# Fitting a minibinder to a DUF718 protein

Let's begin with a threonine. It sits on a strand of our target, a DUF718 domain-containing protein from Pseudomonadota, and offers a partner both its side chain and its backbone for hydrogen bonding. Nearby lie a helical surface and a loop rich in charged residues.

Here is the target: MKKLSIIRFKPKPECFDDFLENVRANSRESRTANPPTHYLMTYGDEIYAIAIRDADVLQENASKGVEWLDTQRHLLQEYNEVDRHTLPVTGDLVED

And here is our starting binder, 64 residues long: SRQSPESLFVDGYYTLYDSSNPEKAAKRVLREIAENGHEESPIAQPLIREARRIIREAERERAQ

Co-folded model of the target and the binder:
Amino acid sequence: MKKLSIIRFKPKPECFDDFLENVRANSRESRTANPPTHYLMTYGDEIYAIAIRDADVLQENASKGVEWLDTQRHLLQEYNEVDRHTLPVTGDLVED
Amino acid sequence: SRQSPESLFVDGYYTLYDSSNPEKAAKRVLREIAENGHEESPIAQPLIREARRIIREAERERAQ
């Protein structure tokens, strides 16, 4: 079963372009796949990373995602103390 | 309406390991798993164990 995650980031204004380039690089393989399994969206001062993944790799992908996030925290603003540098939403992909 | 245990795992993982208040994050993760009825799910168990460990550690630090 496939899941869809949307993870929001709010870069510091002076770091927006740098962070966008970093997330573009980190997601390049998945975004250039056929079909793509990743998308990036800019929305105001935020960046939304959208991922479609099989349920059986979600734990590994979440772990790797947080490991990557740990390298980026200096470029990001905090949302709140519980959702510090990311706002994640994951759900079931609705398919035909 | 209810979130699946896989969805709760991903979001809870980010909550636990992105938070600057580990005890508050752990309590939220446990509450959300319970509210969605997945306390017994094998998929949720690693998060439940880690959240409980974090809470116990915080309680021990307050008792010092």
């Amino acid at each position: 079963m496939k899941k869809l995650s949307i993870i929001r980031f709010k870069p510091k204004p002076e770091c927006f372009d740098d962070f966008l380039e970093n997330v573009r690089a980190n997601s390049r393989e998945s975004r250039t796949a056929n079909p793509p399994t990743h998308y990036l969206m800019t929305y105001g001062d935020e960046i939304y990373a959208i991922a479609i993944r099989d349920a059986d790799v979600l734990q590994e992908n979440a772990s790797k995602g947080v490991e990557w996030l740990d390298t980026q925290r200096h470029l990001l603003q905090e949302y709140n103390e519980v959702d510090r540098h990311t706002l994640p939403v994951t759900g079931d992909l609705v398919e035909d | 309406s209810r979130q699946s245990p896989e969805s709760l795992f991903v979001d809870g993982y980010y909550t636990l390991y992105d938070s600057s208040n580990p005890e508050k994050a752990a309590k939220r993760v446990l509450r959300e798993i319970a509210e969605n009825g997945h306390e017994e799910s094998p998929i949720a168990q690693p998060l439940i164990r880690e959240a409980r460990r974090i809470i116990r550690e915080a309680e021990r630090e307050r008792a010092q």

That threonine is the target's T90. The binder's first helix lies against its strand and the neighboring helix, and the binder loop that follows meets the charged loop. Every structure here is computed rather than measured, as is every verdict on whether binding rises, falls or holds.

Mutations are always in the binder, and each design is built on the current lead, the best design so far.

## Design 1

Changing D to N at position 11 and Y to L at position 13 is likely a setback for predicted binding. In the starting binder, D11 hydrogen-bonds to the side chain and backbone of target T90, while Y13 covers target A62, S63 and V66. The variant cannot be placed reliably. Losing either the charge or the aromatic ring could be responsible, and we keep both.

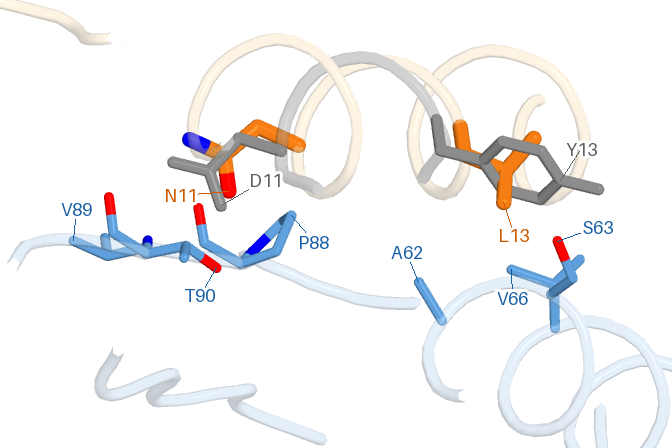
D to N at position 11 and Y to L at position 13, with old side chains gray, new ones orange, and target residues, including A62, V66 and T90, blue. The close-ups each come from a single predicted structure, whose polar contacts are dashed; some don't hold up in repeat predictions, and the text doesn't count them.

## Design 2

Carrying G to A at position 12, S to A at position 19 and S to L at position 20, the binder is predicted to attach far more firmly. Before, both loop serines hydrogen-bond to the backbone of target E81. Now binder L20 rests against target E78, E81 and R84, and the backbones of binder A19 and L20 bond to target R84 and V82, respectively.

Why would leucine suit a charged loop? Glutamate and arginine have hydrocarbon stems that it can plausibly cover. Binder A12 makes no steady contact but may stiffen the first helix. We cannot divide the credit, and all three mutations enter the current lead.

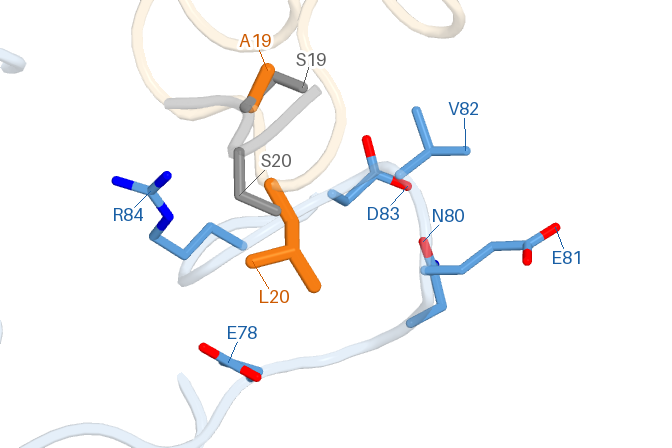
S to L at position 20 and S to A at position 19, beside target E78, E81, V82 and R84.

## Design 3

Next, E to R at position 6 with S to E at position 7: a probable large impairment in modelled binding. In the current lead, these first-helix residues touch target A55 and T90, respectively. No dependable pose emerges for the variant, so an unfavorable rearrangement of charges is only a guess.

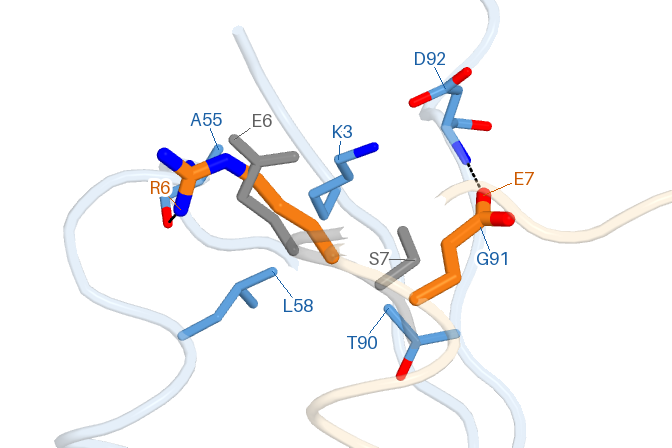
S to E at position 7 and E to R at position 6, near target K3, A55, T90 and D92.

## Design 4

The variant with D to T at position 11 is predicted to be a much weaker binder than the current lead. The aspartate lies along target P88, V89 and T90, and with threonine the binder finds no convincing placement. Threonine can hydrogen-bond, but its shorter, neutral side chain presumably cannot reproduce the carboxylate's bonds to T90.

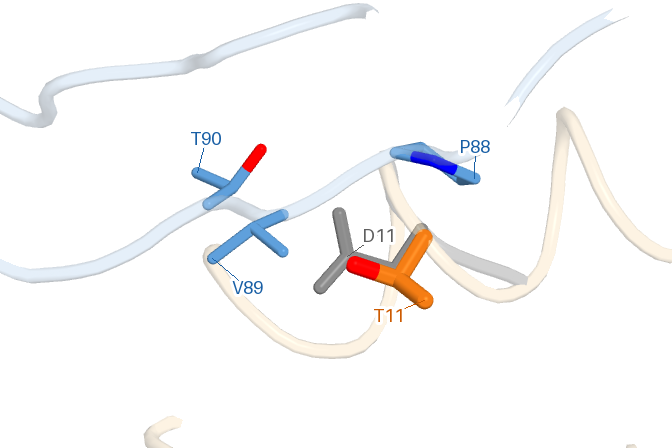
D to T at position 11, facing target P88, V89 and T90.

## Design 5

Versus the current lead, the variant with D to V at position 11 is expected to be much the weaker binder. Its pose is also uncertain. Valine's side chain cannot hydrogen-bond to target T90 at all, which suggests that hydrophobic contact is no substitute at this strand.

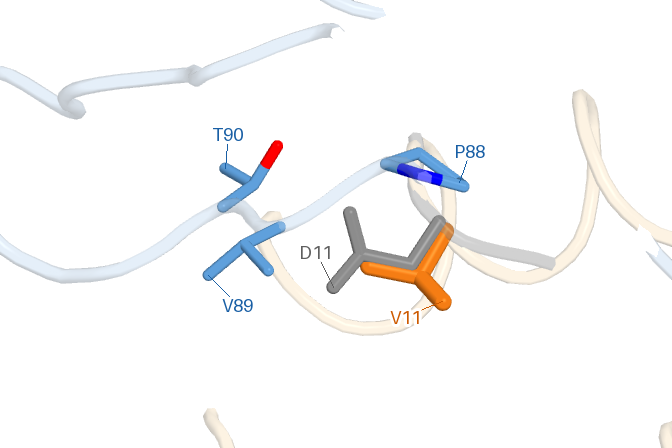
D to V at position 11, alongside target P88, V89 and T90.

## Design 6

Changing F to H at position 9 and L to W at position 20 is likely a major setback for predicted binding. Histidine still touches target Q59, as phenylalanine does. Tryptophan keeps the packing against target E78, E81 and R84 and adds a hydrogen bond to E78, but the backbone bond to target V82 disappears. The bulky ring may displace the loop, or histidine may pack less well.

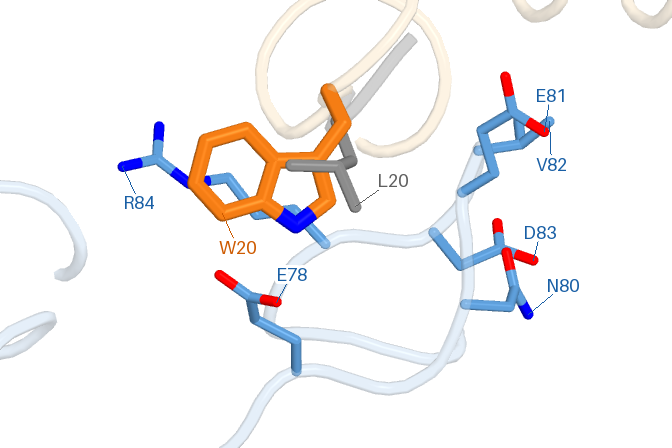
L to W at position 20, among target E78, E81, V82 and R84.

## Design 7

With D to W at position 11, Y to M at position 14 and D to Y at position 18, the binder is expected to attach far less firmly. Consider what goes. Binder D11 holds target T90, binder Y14 spans the target's helix and strands, touching I7, V66 and P88, and binder D18 forms a salt bridge with target R73. With no trustworthy new pose, we cannot say which loss matters most.

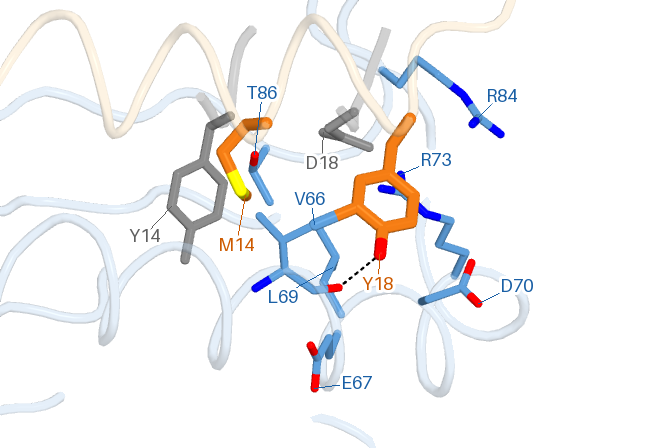
D to Y at position 18 and Y to M at position 14, near target V66, R73, R84 and T86.

## Design 8

Now E to D at position 6, F to Y at position 9 and N to D at position 21: a probable wash in computed binding. Position 6 still touches target A55, position 9 still meets target Q59, and position 21 keeps its backbone bond to target V82. These conservative swaps apparently preserve what matters, and the current lead stays.

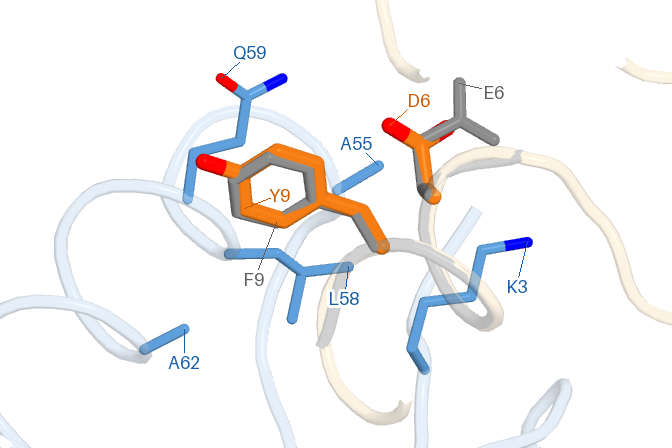
E to D at position 6 and F to Y at position 9, beside target A55, L58 and Q59.

## Design 9

The variant with Y to R at position 17 and L to S at position 20 is modelled as a much weaker binder than the current lead. Arginine keeps the tyrosine's contact with target V66 and adds a salt bridge to target D70. Serine hydrogen-bonds to target E78 and D83, but gives up leucine's packing and the backbone bond to target V82. Binder D18 also loses its backbone bond to target R84. The new polar contacts seem unable to repay those losses.

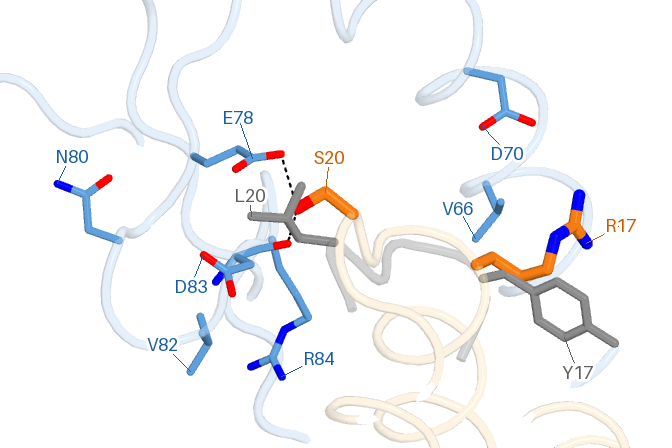
L to S at position 20 and Y to R at position 17, with target V66, D70, E78 and D83.

## Design 10

Against the current lead, D to Q at position 18 gives what is predicted to be much the weaker binder. This loop aspartate pairs with target R73 and hydrogen-bonds to target R84, H85 and T86. Glutamine still reaches R73 and bonds to target D83 and R84, but the salt bridge and the bonds to H85 and T86 are gone. This spot appears to need a short, charged side chain.

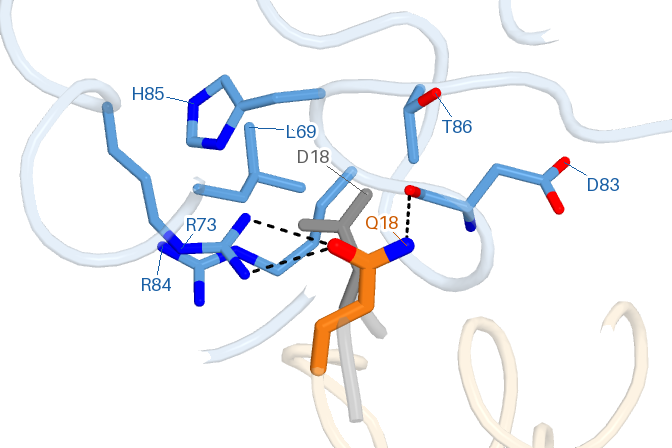
D to Q at position 18, surrounded by target R73, R84, H85 and T86.

## Design 11

Changing F to L at position 9 is likely a large setback for modelled binding. The phenylalanine leans on target Q59, and with leucine no reliable arrangement emerges. That modest contact hardly explains so large an effect. Since tyrosine is tolerated in design 8, a large aromatic ring may be what counts.

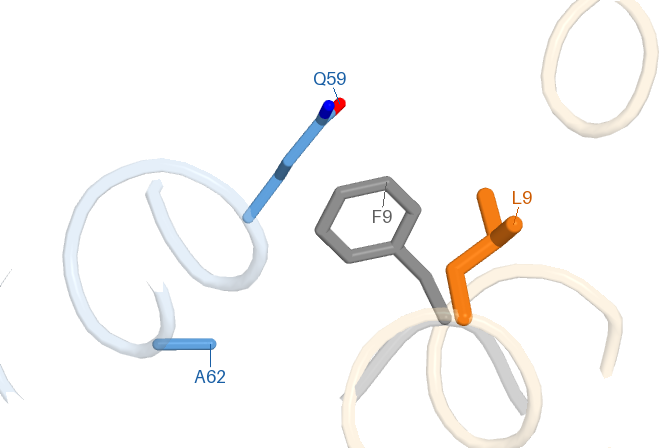
F to L at position 9, opposite target Q59 and A62.

## Design 12

Carrying T to H at position 15 and E to L at position 32, the binder is predicted to attach more firmly. The threonine has no steady target contact, whereas histidine reaches target P88, plausibly widening the first helix's footprint. Binder F9 also gains packing against target A62, and binder L20 against target V82. Position 32, in the second helix, makes no lasting contact either way, but could help indirectly. Both mutations join the current lead.

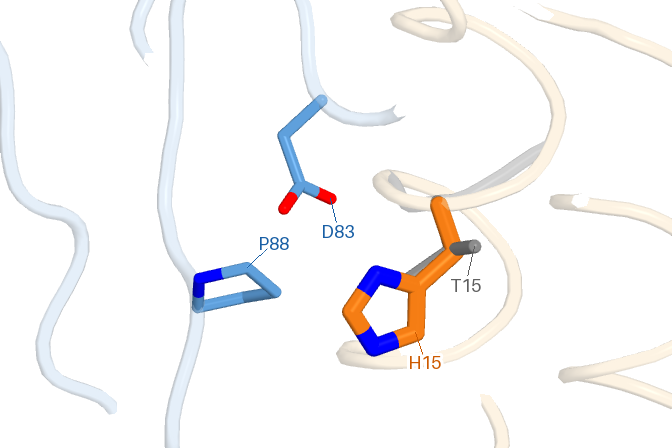
T to H at position 15, near target D83 and P88.

## Design 13

Take A to E at position 19 with L to A at position 20: a probable severe impairment in predicted binding. The variant has no clear pose, so we reason from the current lead. Alanine cannot cover target E78, E81, V82 and R84 as leucine does. Position 19 bonds to R84 through its backbone, and a glutamate there might be repelled by the target loop's acids.

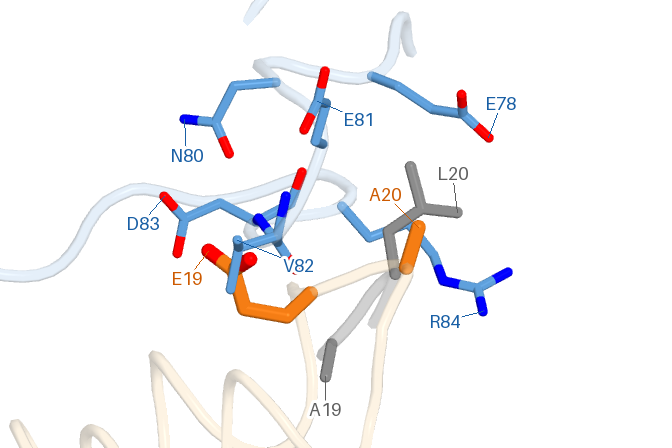
L to A at position 20 and A to E at position 19, laid onto the earlier design's pose beside target E78, E81, V82 and R84.

## Design 14

The variant with A to L at position 44 is computed to be a stronger binder than the current lead. This position is in the third helix, and neither residue steadily touches the target, so the contacts offer no explanation. Perhaps leucine steadies the binder's own fold. We carry it forward.

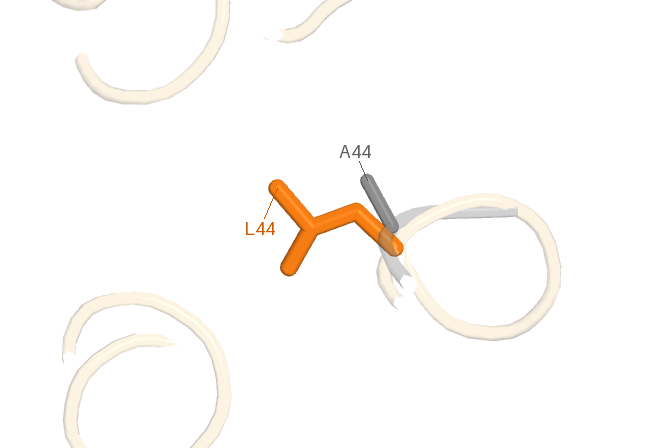
A to L at position 44, with no target residue close enough to draw.

## Design 15

Versus the current lead, the variant with S to M at position 7 is expected to be the weaker binder. Serine touches target T90, and methionine extends that contact to target K3, G91 and D92. However, binder S4 loses its hydrogen bond to K3, so the longer side chain may be crowding this end of the interface. We keep serine.

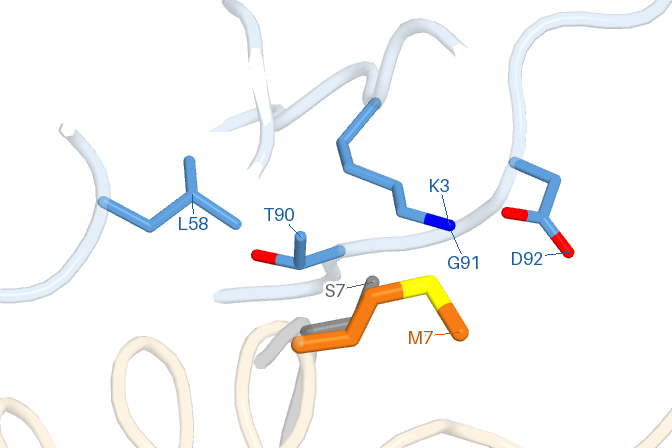
S to M at position 7, against target K3, T90, G91 and D92.

## Design 16

Changing V to Q at position 10, K to Y at position 24 and A to M at position 25 is likely a major setback for predicted binding. Glutamine trades valine's packing against target L58 and T90 for a hydrogen bond to target S5. In the second helix, both new residues touch target V82, but lysine's salt bridge to target E81 is lost. Binder A19 and N21 also lose their backbone bonds to the target loop. Any of these losses could contribute.

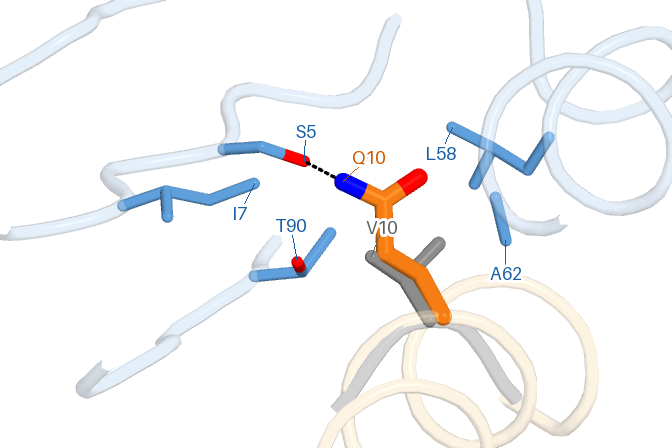
V to Q at position 10, near target S5, L58 and T90.

## What this target wants

Our best is design 14, predicted to bind far better than the start: SRQSPESLFVDAYYHLYDALNPEKAAKRVLRLIAENGHEESPILQPLIREARRIIREAERERAQ

It carries A12, H15, A19, L20, L32 and L44, and its interface is modelled with confidence.

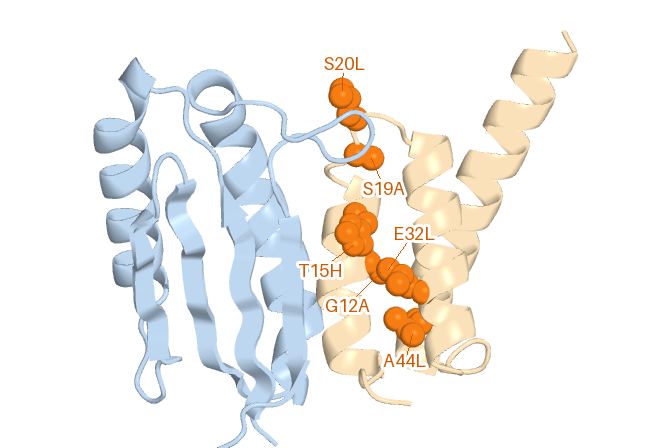
The whole final complex, with the target pale blue, the binder pale orange, and side chains that differ from the start as orange spheres.

The predictions favor two binder aspartates: D11 against target T90, and D18 between target R73 and T86. They favor phenylalanine or tyrosine at position 9, on a helix face where binder V10, Y13, Y14 and Y17 supply packing. They also favor leucine at position 20, with the loop's backbone bonds intact, and histidine at position 15. Remember that those packing residues, L20 and H15 are only ever changed alongside others. Away from the interface, leucine at position 44 helps on its own.

They argue against neutral replacements for either aspartate, leucine at position 9, methionine at position 7 and, less certainly, much smaller or larger residues at position 20. Above all, they disfavor gaining new contacts at the expense of the binder loop's close fit.